Design review: a minibinder against bacterial AhpF

Target sequence (AhpF): MIQIDVPGFGELRLSHLVMDYNGTMACDGRLIDGVEALVRKVAQDLEVHVVTADTFGRVAQAVEGLPVSLHILGRKAQDLAKKEYVTTLGTSAVVSMGNGRNDGPMLKASRLGIALVQDEGASVTTLVSADIVCKEISHALALLLNPERLVATLRT

Starting binder (86 residues): SMREEIIEDLRGTLLQMEKEPKLFPAEFIEVLREAVEALEAGAGAGEVREFLRRMRRVDVGSVIDVINLKELIADNFEELIQLLEQ

Structure prediction before any mutation:
């Protein structure tokens, strides 16, 4: 668990990280370099979840051996499916990461939403739904490994 | 190719299911295994239509992730049929 007080933003008591795969953990279907090592470190404190649709078998192979749980989304209303998943985990204990338009509701519902603007781009509505924007997944994961960076970014 | 990517995804799905076979009905795994074997041996659209028919009849119970997986597999079969008929 990550537990830290952020003046003006409130106390964080995070137990879950939820990530989309494509555009977040991966570029062109391949896991981004260095993500494996950072996910293993984050998984020591958080339960790590990966949500996927349309490419389950390839995602399962790509994350094989990582301490992550895969959740299979239905193809329709993926934005609502992602939001519902974080709701079942308890939104107050969730940090989520995403880039696509259908990640917006998940990021907004989560205690902490992190939008990623990487080579596959990001939706403006998802950026507006987030609490933090990062240019690289490695920087976003490093915020979770160095929680004082969260205090510095979010405090009033 | 698009066709090769779909076959690879189906194979990866089969491998994942076979690691924890108790989570899935045996017929669900069996139909997918037979389909992947046939596709790797050069199955045509007619064979894939029969696998699609069999997959749609499999009772996978009420676990939402398993239901979603069956739907994804069926959609992949439909896309393969379209590609093989070109």
């Amino acid at each position: 668990m990550i537990q830290i007080d952020v003046p003006g933003f409130g106390e964080l008591r995070l137990s879950h990280l939820v990530m989309d795969y494509n555009g977040t953990m991966a570029c062109d279907g391949r896991l981004i370099d260095g993500v494996e090592a950072l996910v293993r470190k984050v998984a020591q404190d958080l339960e790590v979840h990966v949500v996927t649709a349309d490419t389950f078998g390839r995602v399962a192979q790509a994350v094989e051996g990582l301490p992550v749980s895969l959740h299979i989304l239905g193809r329709k209303a993926q934005d609502l499916a992602k939001k519902e998943y974080v709701t079942t985990l308890g939104t107050s204990a969730v940090v989520s990461m995403g880039n696509g338009r259908n990640d917006g509701p998940m990021l907004k519902a989560s205690r902490l939403g992190i939008a990623l603007v990487q080579d596959e781009g990001a939706s403006v509505t998802t950026l507006v739904s987030a609490d933090i924007v990062c240019k690289e997944i490695s920087h976003a994961l490093a915020l979770l490994l160095n929680p004082e960076r969260l205090v510095a970014t979010l405090r009033t | 190719s698009m066709r090769e990517e779909i076959i690879e995804d189906l194979r990866g799905t089969l491998l994942q299911m076979e690691k924890e076979p108790k989570l899935f009905p045996a017929e669900f795994i069996e139909v997918l295994r037979e389909a992947v074997e046939a596709l790797e041996a050069g199955a045509g659209a007619g064979e894939v239509r029969e696998f699609l028919r069999r997959m749609r009849r499999v009772d996978v119970g009420s676990v939402i992730d398993v239901i979603n997986l069956k739907e994804l597999i069926a959609d992949n079969f439909e896309e393969l049929i379209q590609l093989l008929e070109q």

The site combines a target helix carrying Phe56, Gly57, Arg58, Ala60 and Gln61, a strand from Leu70 to Leu73, and loops bearing Glu64 and Arg75. From here on, target residues are marked as such, and all others are the binder's.

In the starting binder's helix 1, Glu5 and Asp9 form salt bridges with target Arg58, Thr13 and Gln16 rest on target Phe56, and Lys19 pairs with target Glu64. Helix 4 meets the target strand through Asp65, Asn68 and Leu69, and reaches target Arg75 through Leu72 and Asp75. All structures and outcomes here are computed predictions, not measurements.

Design 1. Should the binder carry Asn76→Gln, its predicted affinity holds about steady. Neither amide makes a lasting target contact from this helix 4 position, so the extra methylene has little apparent use. The starting design remains the best so far.

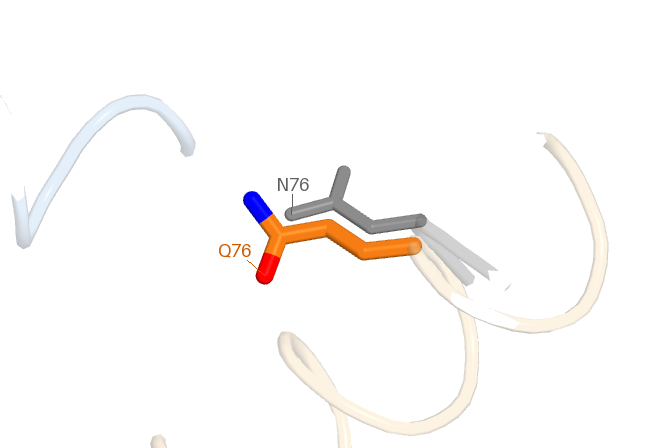
Asn76→Gln, with no target residue near enough to draw; close-ups show the old side chain in gray, the new in orange and target residues in blue. Each close-up shows one of several predicted models, with close polar atoms joined by dashes; the text goes by what most predictions agree on, which may be fewer bonds.

Design 2. With Glu8→Trp and Lys19→Gln, predicted binding goes down sharply. In helix 1, Glu8 only grazes target Gln61, while Lys19 forms a salt bridge with target Glu64 that neutral glutamine cannot keep. The variant has no reliable bound position, and either the lost charge or the bulky indole could be responsible. Neither substitution is kept.

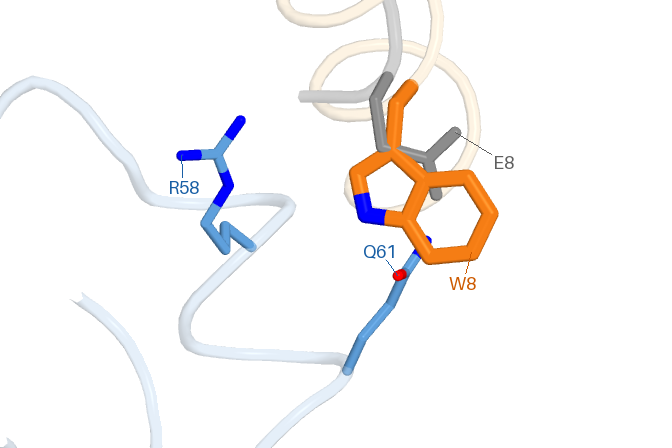
Glu8→Trp, with target Arg58 and Gln61.

Design 3. Adding Lys19→Glu and Leu69→Phe should make binding much weaker. The first puts an acid where lysine pairs with target Glu64, and the second enlarges a side chain lying against target Phe56 and Ile72. Repulsion and crowding are both plausible, but the modelled complex is too uncertain to separate them. Both are dropped.

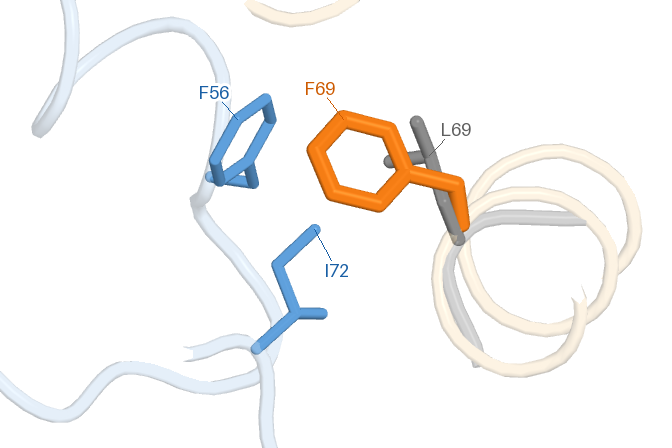
Leu69→Phe, laid onto the earlier design's pose, with target Phe56 and Ile72.

Design 4. For Glu5→Trp with Thr13→Val, modelled binding deteriorates greatly relative to the best design so far. Tryptophan cannot replace Glu5's salt bridge to target Arg58. Valine matches threonine's shape but lacks a hydroxyl for the hydrogen bond to the backbone of target Gly57. Either loss may matter, no dependable pose emerges, and the pair is discarded.

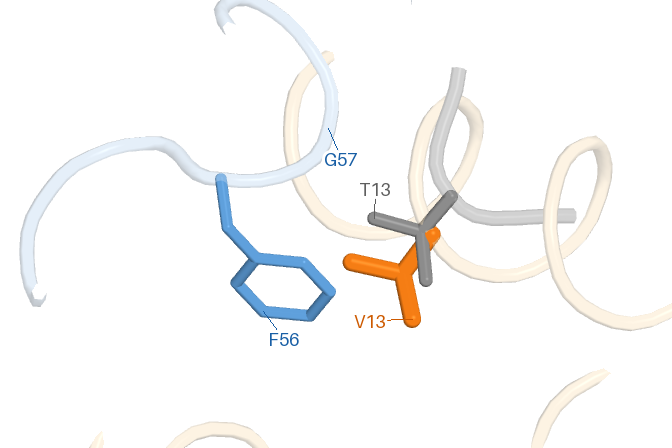
Thr13→Val, with target Phe56 and Gly57.

Design 5. Should the binder carry Asp9→Glu, its affinity is predicted to fall. Asp9 hydrogen-bonds to the backbone of target Gly57 and Arg58 and pairs with that arginine's charge. Glutamate keeps the charge, yet the variant cannot be placed reliably, suggesting that the carboxylate's reach matters. Asp9 stays.

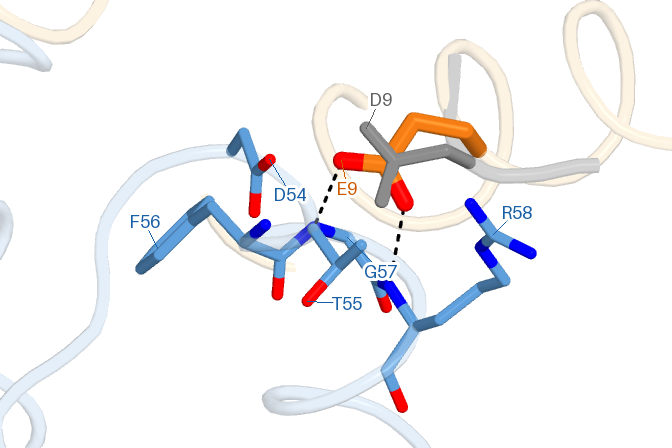
Asp9→Glu, with target residues Asp54 through Arg58.

Design 6. With Leu69→Asn, computed binding goes down steeply. Leu69 gives helix 4 a hydrophobic contact with target Phe56 and Ile72. The new contacts are uncertain, but a polar amide probably covers this oily patch poorly and costs more to pull out of water. Leu69 is retained.

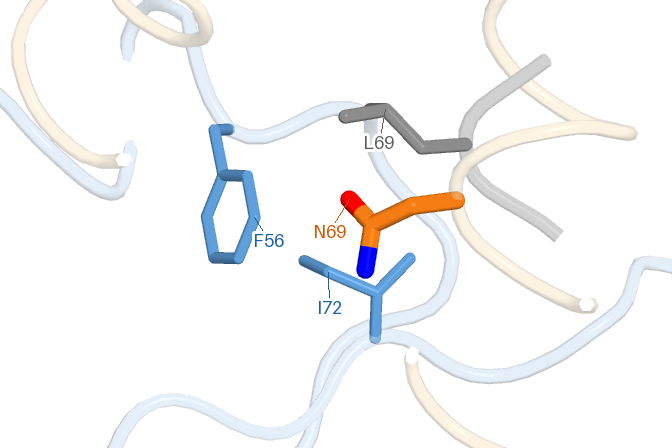
Leu69→Asn, with target Phe56 and Ile72.

Design 7. Adding Leu69→Phe alone should make binding far weaker. No trustworthy pose results, although the side chain is still hydrophobic, so the space beside target Phe56 and Ile72 appears to suit leucine better than a broad, rigid ring. This substitution could account for design 3 by itself, leaving the effect of Lys19→Glu unresolved. It is not kept.

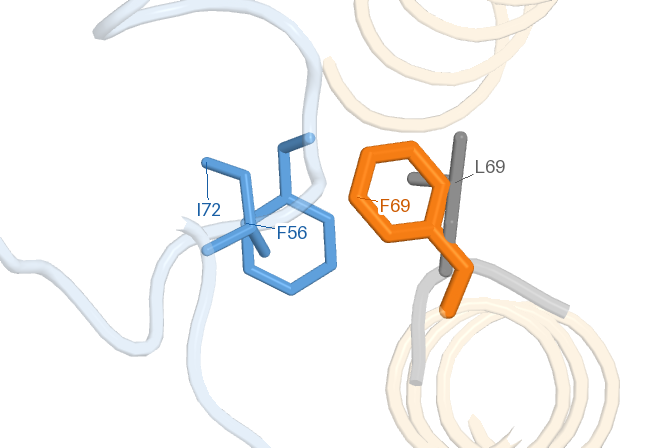
Leu69→Phe, with target Phe56 and Ile72.

Design 8. For Thr13→Tyr, predicted binding deteriorates severely. Thr13 lies against target Phe56 while bonding to the backbone of target Gly57. Tyrosine's placement is uncertain, but its hydroxyl sits at the end of a large ring, probably too far out to do the same job. The starting design still stands.

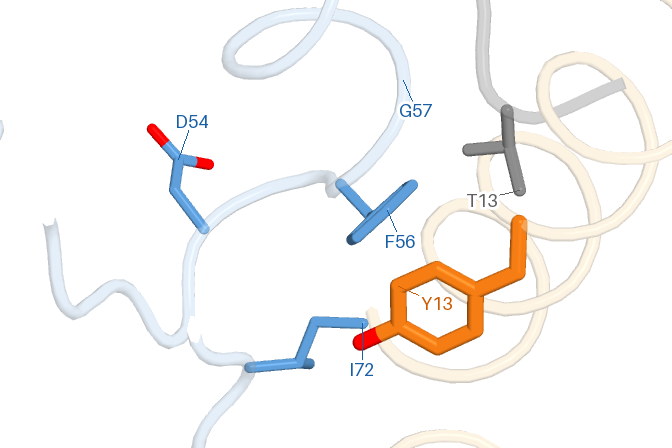
Thr13→Tyr, with target Asp54, Phe56, Gly57 and Ile72.

Design 9. Should the binder carry Met2→Arg and Gln16→Tyr, its predicted affinity rises greatly. Tyr16 keeps glutamine's contacts with target Phe56 and Ala60 and also reaches target Leu70. Elsewhere on helix 1, Glu8 settles against target Arg58, while Leu15 and the Gly12 backbone engage target Gln61. Arg2, replacing a methionine with no lasting contact, sits near the like charge of target Arg58. Aromatic cover of a hydrophobic patch is thus the likelier source of the gain, though neither substitution is tested alone. Both carry forward.

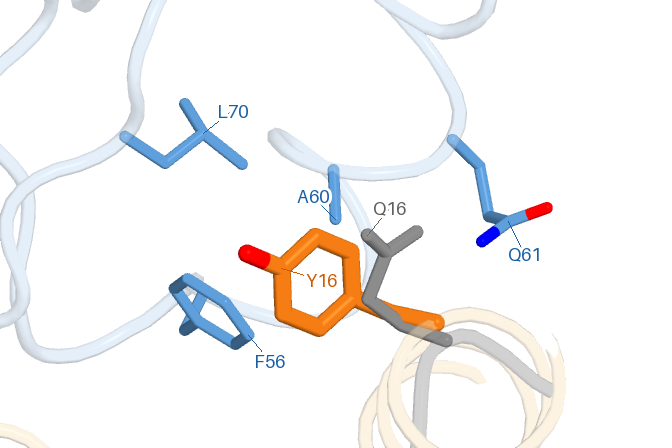
Gln16→Tyr, with target Phe56, Ala60, Gln61 and Leu70.

Design 10. With Ile67→Val and Leu84→Lys, modelled binding stays roughly put. Neither helix 4 position holds a steady target contact before or after. Asp9's salt bridge to target Arg58 and Asp65's hydrogen bond to the backbone of target Ile72 drop out at no evident cost. Design 9 remains the best design so far.

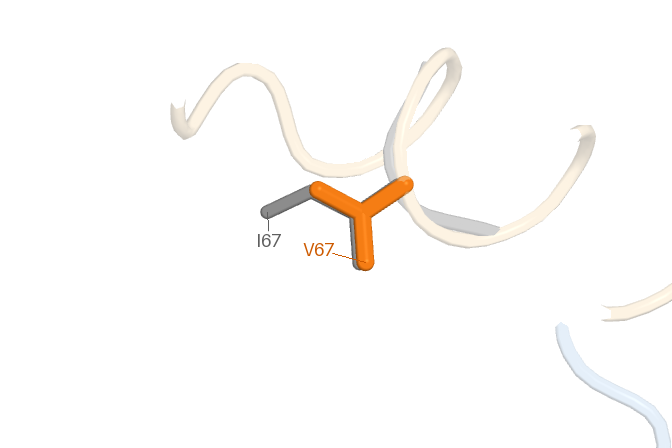
Ile67→Val, with no target residue near enough to draw.

Design 11. Adding Leu15→Arg should make little difference to predicted binding. Arginine preserves the contact with target Gln61 and adds a salt bridge to target Glu64, against which Lys19 now also rests. The cost of desolvating the charges may offset the new pairing. Leu15 stays.

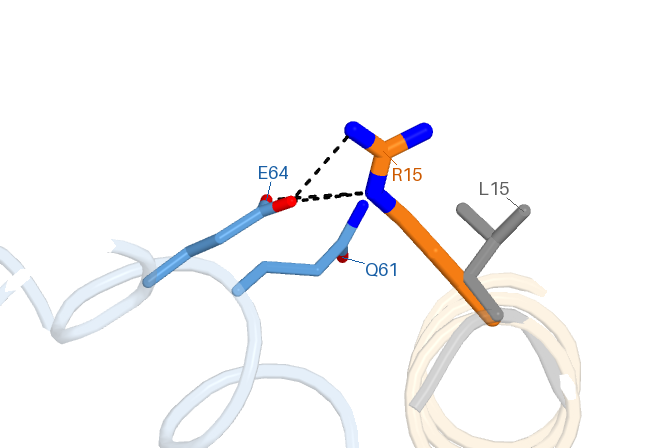
Leu15→Arg, with target Gln61 and Glu64.

Design 12. For Glu20→Arg, predicted binding improves on the best design so far. Glu20, in the loop after helix 1, has no stable target partner, whereas arginine forms a salt bridge with target Glu64. Asp9 also gains a hydrogen bond to the backbone of target Phe56. Unlike Leu15→Arg, this substitution removes a negative charge as well as adding a positive one, which may explain the difference. Arg20 is kept.

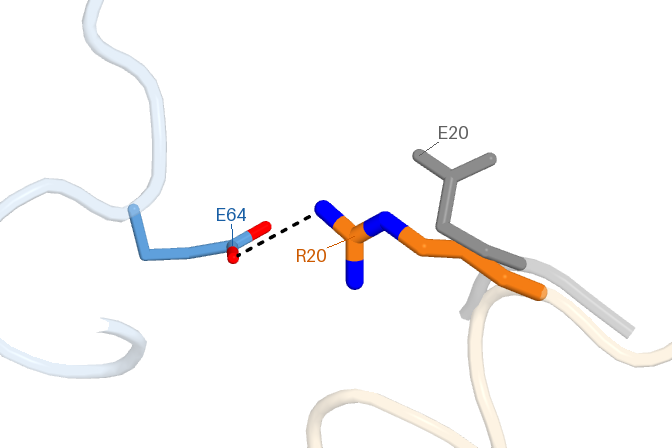
Glu20→Arg, with target Glu64.

Design 13. Should the binder carry Gly12→Asp, its expected affinity falls. The backbone hydrogen bond to target Gln61 survives, and the new side chain presses on target Gly57 and Gln61, but Leu15 loses contact with that glutamine. A side chain here probably hinders the close approach of helix 1. Gly12 stays.

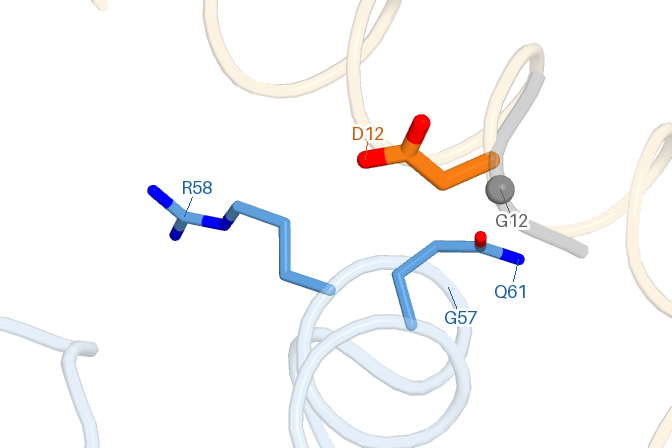
Gly12→Asp, with target Gly57, Arg58 and Gln61.

Design 14. With Asn76→Gln, now made on design 12, predicted binding goes up. Position 76 still has no lasting target contact. Asp9 gains packing against target Gly57 but loses its bond to the backbone of target Phe56, Asp65 loses its bond to the backbone of target Ile72, and Asn68 leaves target Gly74. These shifts explain neither the gain nor the contrast with design 1. Gln76 carries forward.

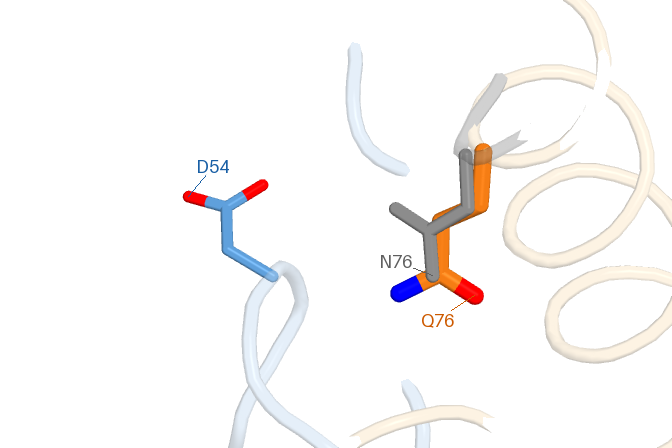
Asn76→Gln, with target Asp54.

Design 15. Adding Gly12→Asn is expected to make binding much weaker. Asparagine lies against target Gly57 and Gln61, but the backbone hydrogen bond to the latter disappears. So does the packing of Asp9, Leu15 and Leu72 against target Arg58, Gln61 and Arg75, respectively. Since neutral and acidic side chains both fare badly here, bulk seems the common problem. Gly12 is retained.

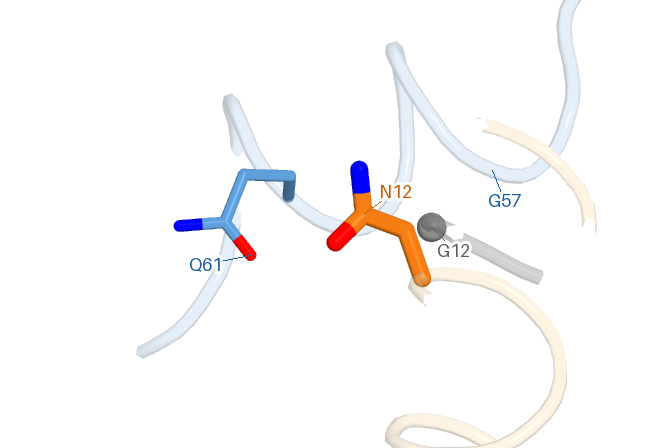
Gly12→Asn, with target Gly57 and Gln61.

Design 16. For Asp9→Ser, computed binding deteriorates relative to the best design so far. Serine only brushes target Thr55 through Arg58, giving up aspartate's hydrogen bonds and salt bridge, probably because it is short and uncharged. Asn68 and Leu72 pick up contacts with target Gly74 and Ala53, respectively, and Arg2 no longer sits near target Arg58, but these changes do not compensate. Asp9 stays.

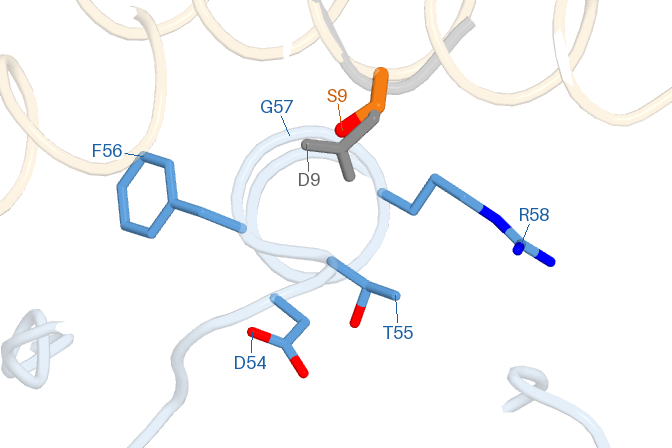
Asp9→Ser, with target residues Asp54 through Arg58.

Design 17. Should the binder carry Glu5→Ala and Asp9→Ile, its predicted affinity falls. Position 5 only skims target Arg58 either way. Ile9 rests on target Thr55 and Arg58 but cannot make aspartate's polar bonds, the likelier cause, though it is not isolated. Added contacts from Glu8 to target Arg58, Tyr16 to target Leu70 and Asp65 to target Ile72 do not make up the loss. Neither substitution is kept.

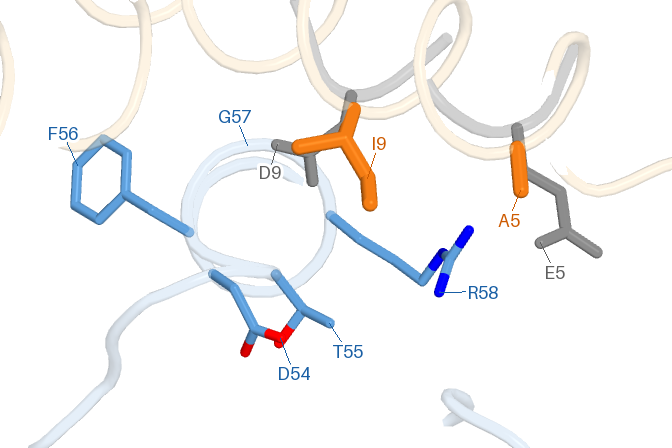
Asp9→Ile and Glu5→Ala, with target residues Asp54 through Arg58.

The best design overall is design 14, carrying Met2→Arg, Gln16→Tyr, Glu20→Arg and Asn76→Gln. It is predicted to bind far better than the starting design, and its interface is modelled with confidence.

Final sequence: SRREEIIEDLRGTLLYMEKRPKLFPAEFIEVLREAVEALEAGAGAGEVREFLRRMRRVDVGSVIDVINLKELIADQFEELIQLLEQ

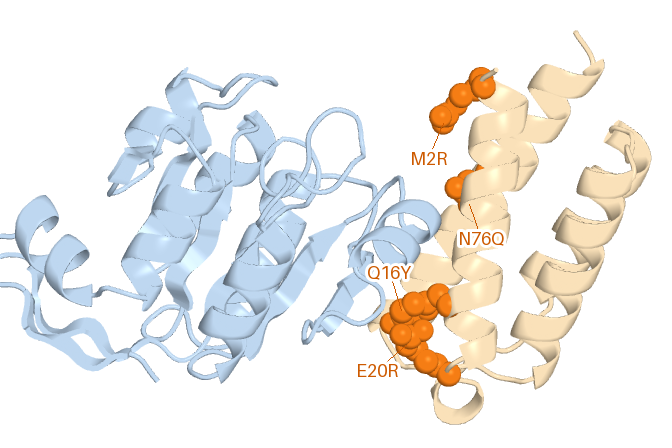
The final complex, with the target pale blue, the binder pale orange and side chains that differ from the start as orange spheres.

The predictions favor a binder that surrounds target Phe56 with a small hydrogen-bonding threonine at 13, an aromatic tyrosine at 16 and leucine at 69, though Tyr16 is only seen together with Arg2. They favor aspartate at 9, whose length and charge appear to suit the target backbone at Gly57 and Arg58, and glycine at 12, where there seems to be little room. Target Glu64 is met by positive side chains at 19 and 20, with no clear benefit from another at 15.

On helix 4, Asp65 and Asn68 hydrogen-bond to the target strand, and Leu72 and Asp75 engage target Arg75, although no substitution tests these four. Gln76 helps only in the later background, for no visible reason. The predictions argue against lengthening or neutralizing Asp9, adding bulk at 12 or 13, and placing a polar or aromatic side chain at 69.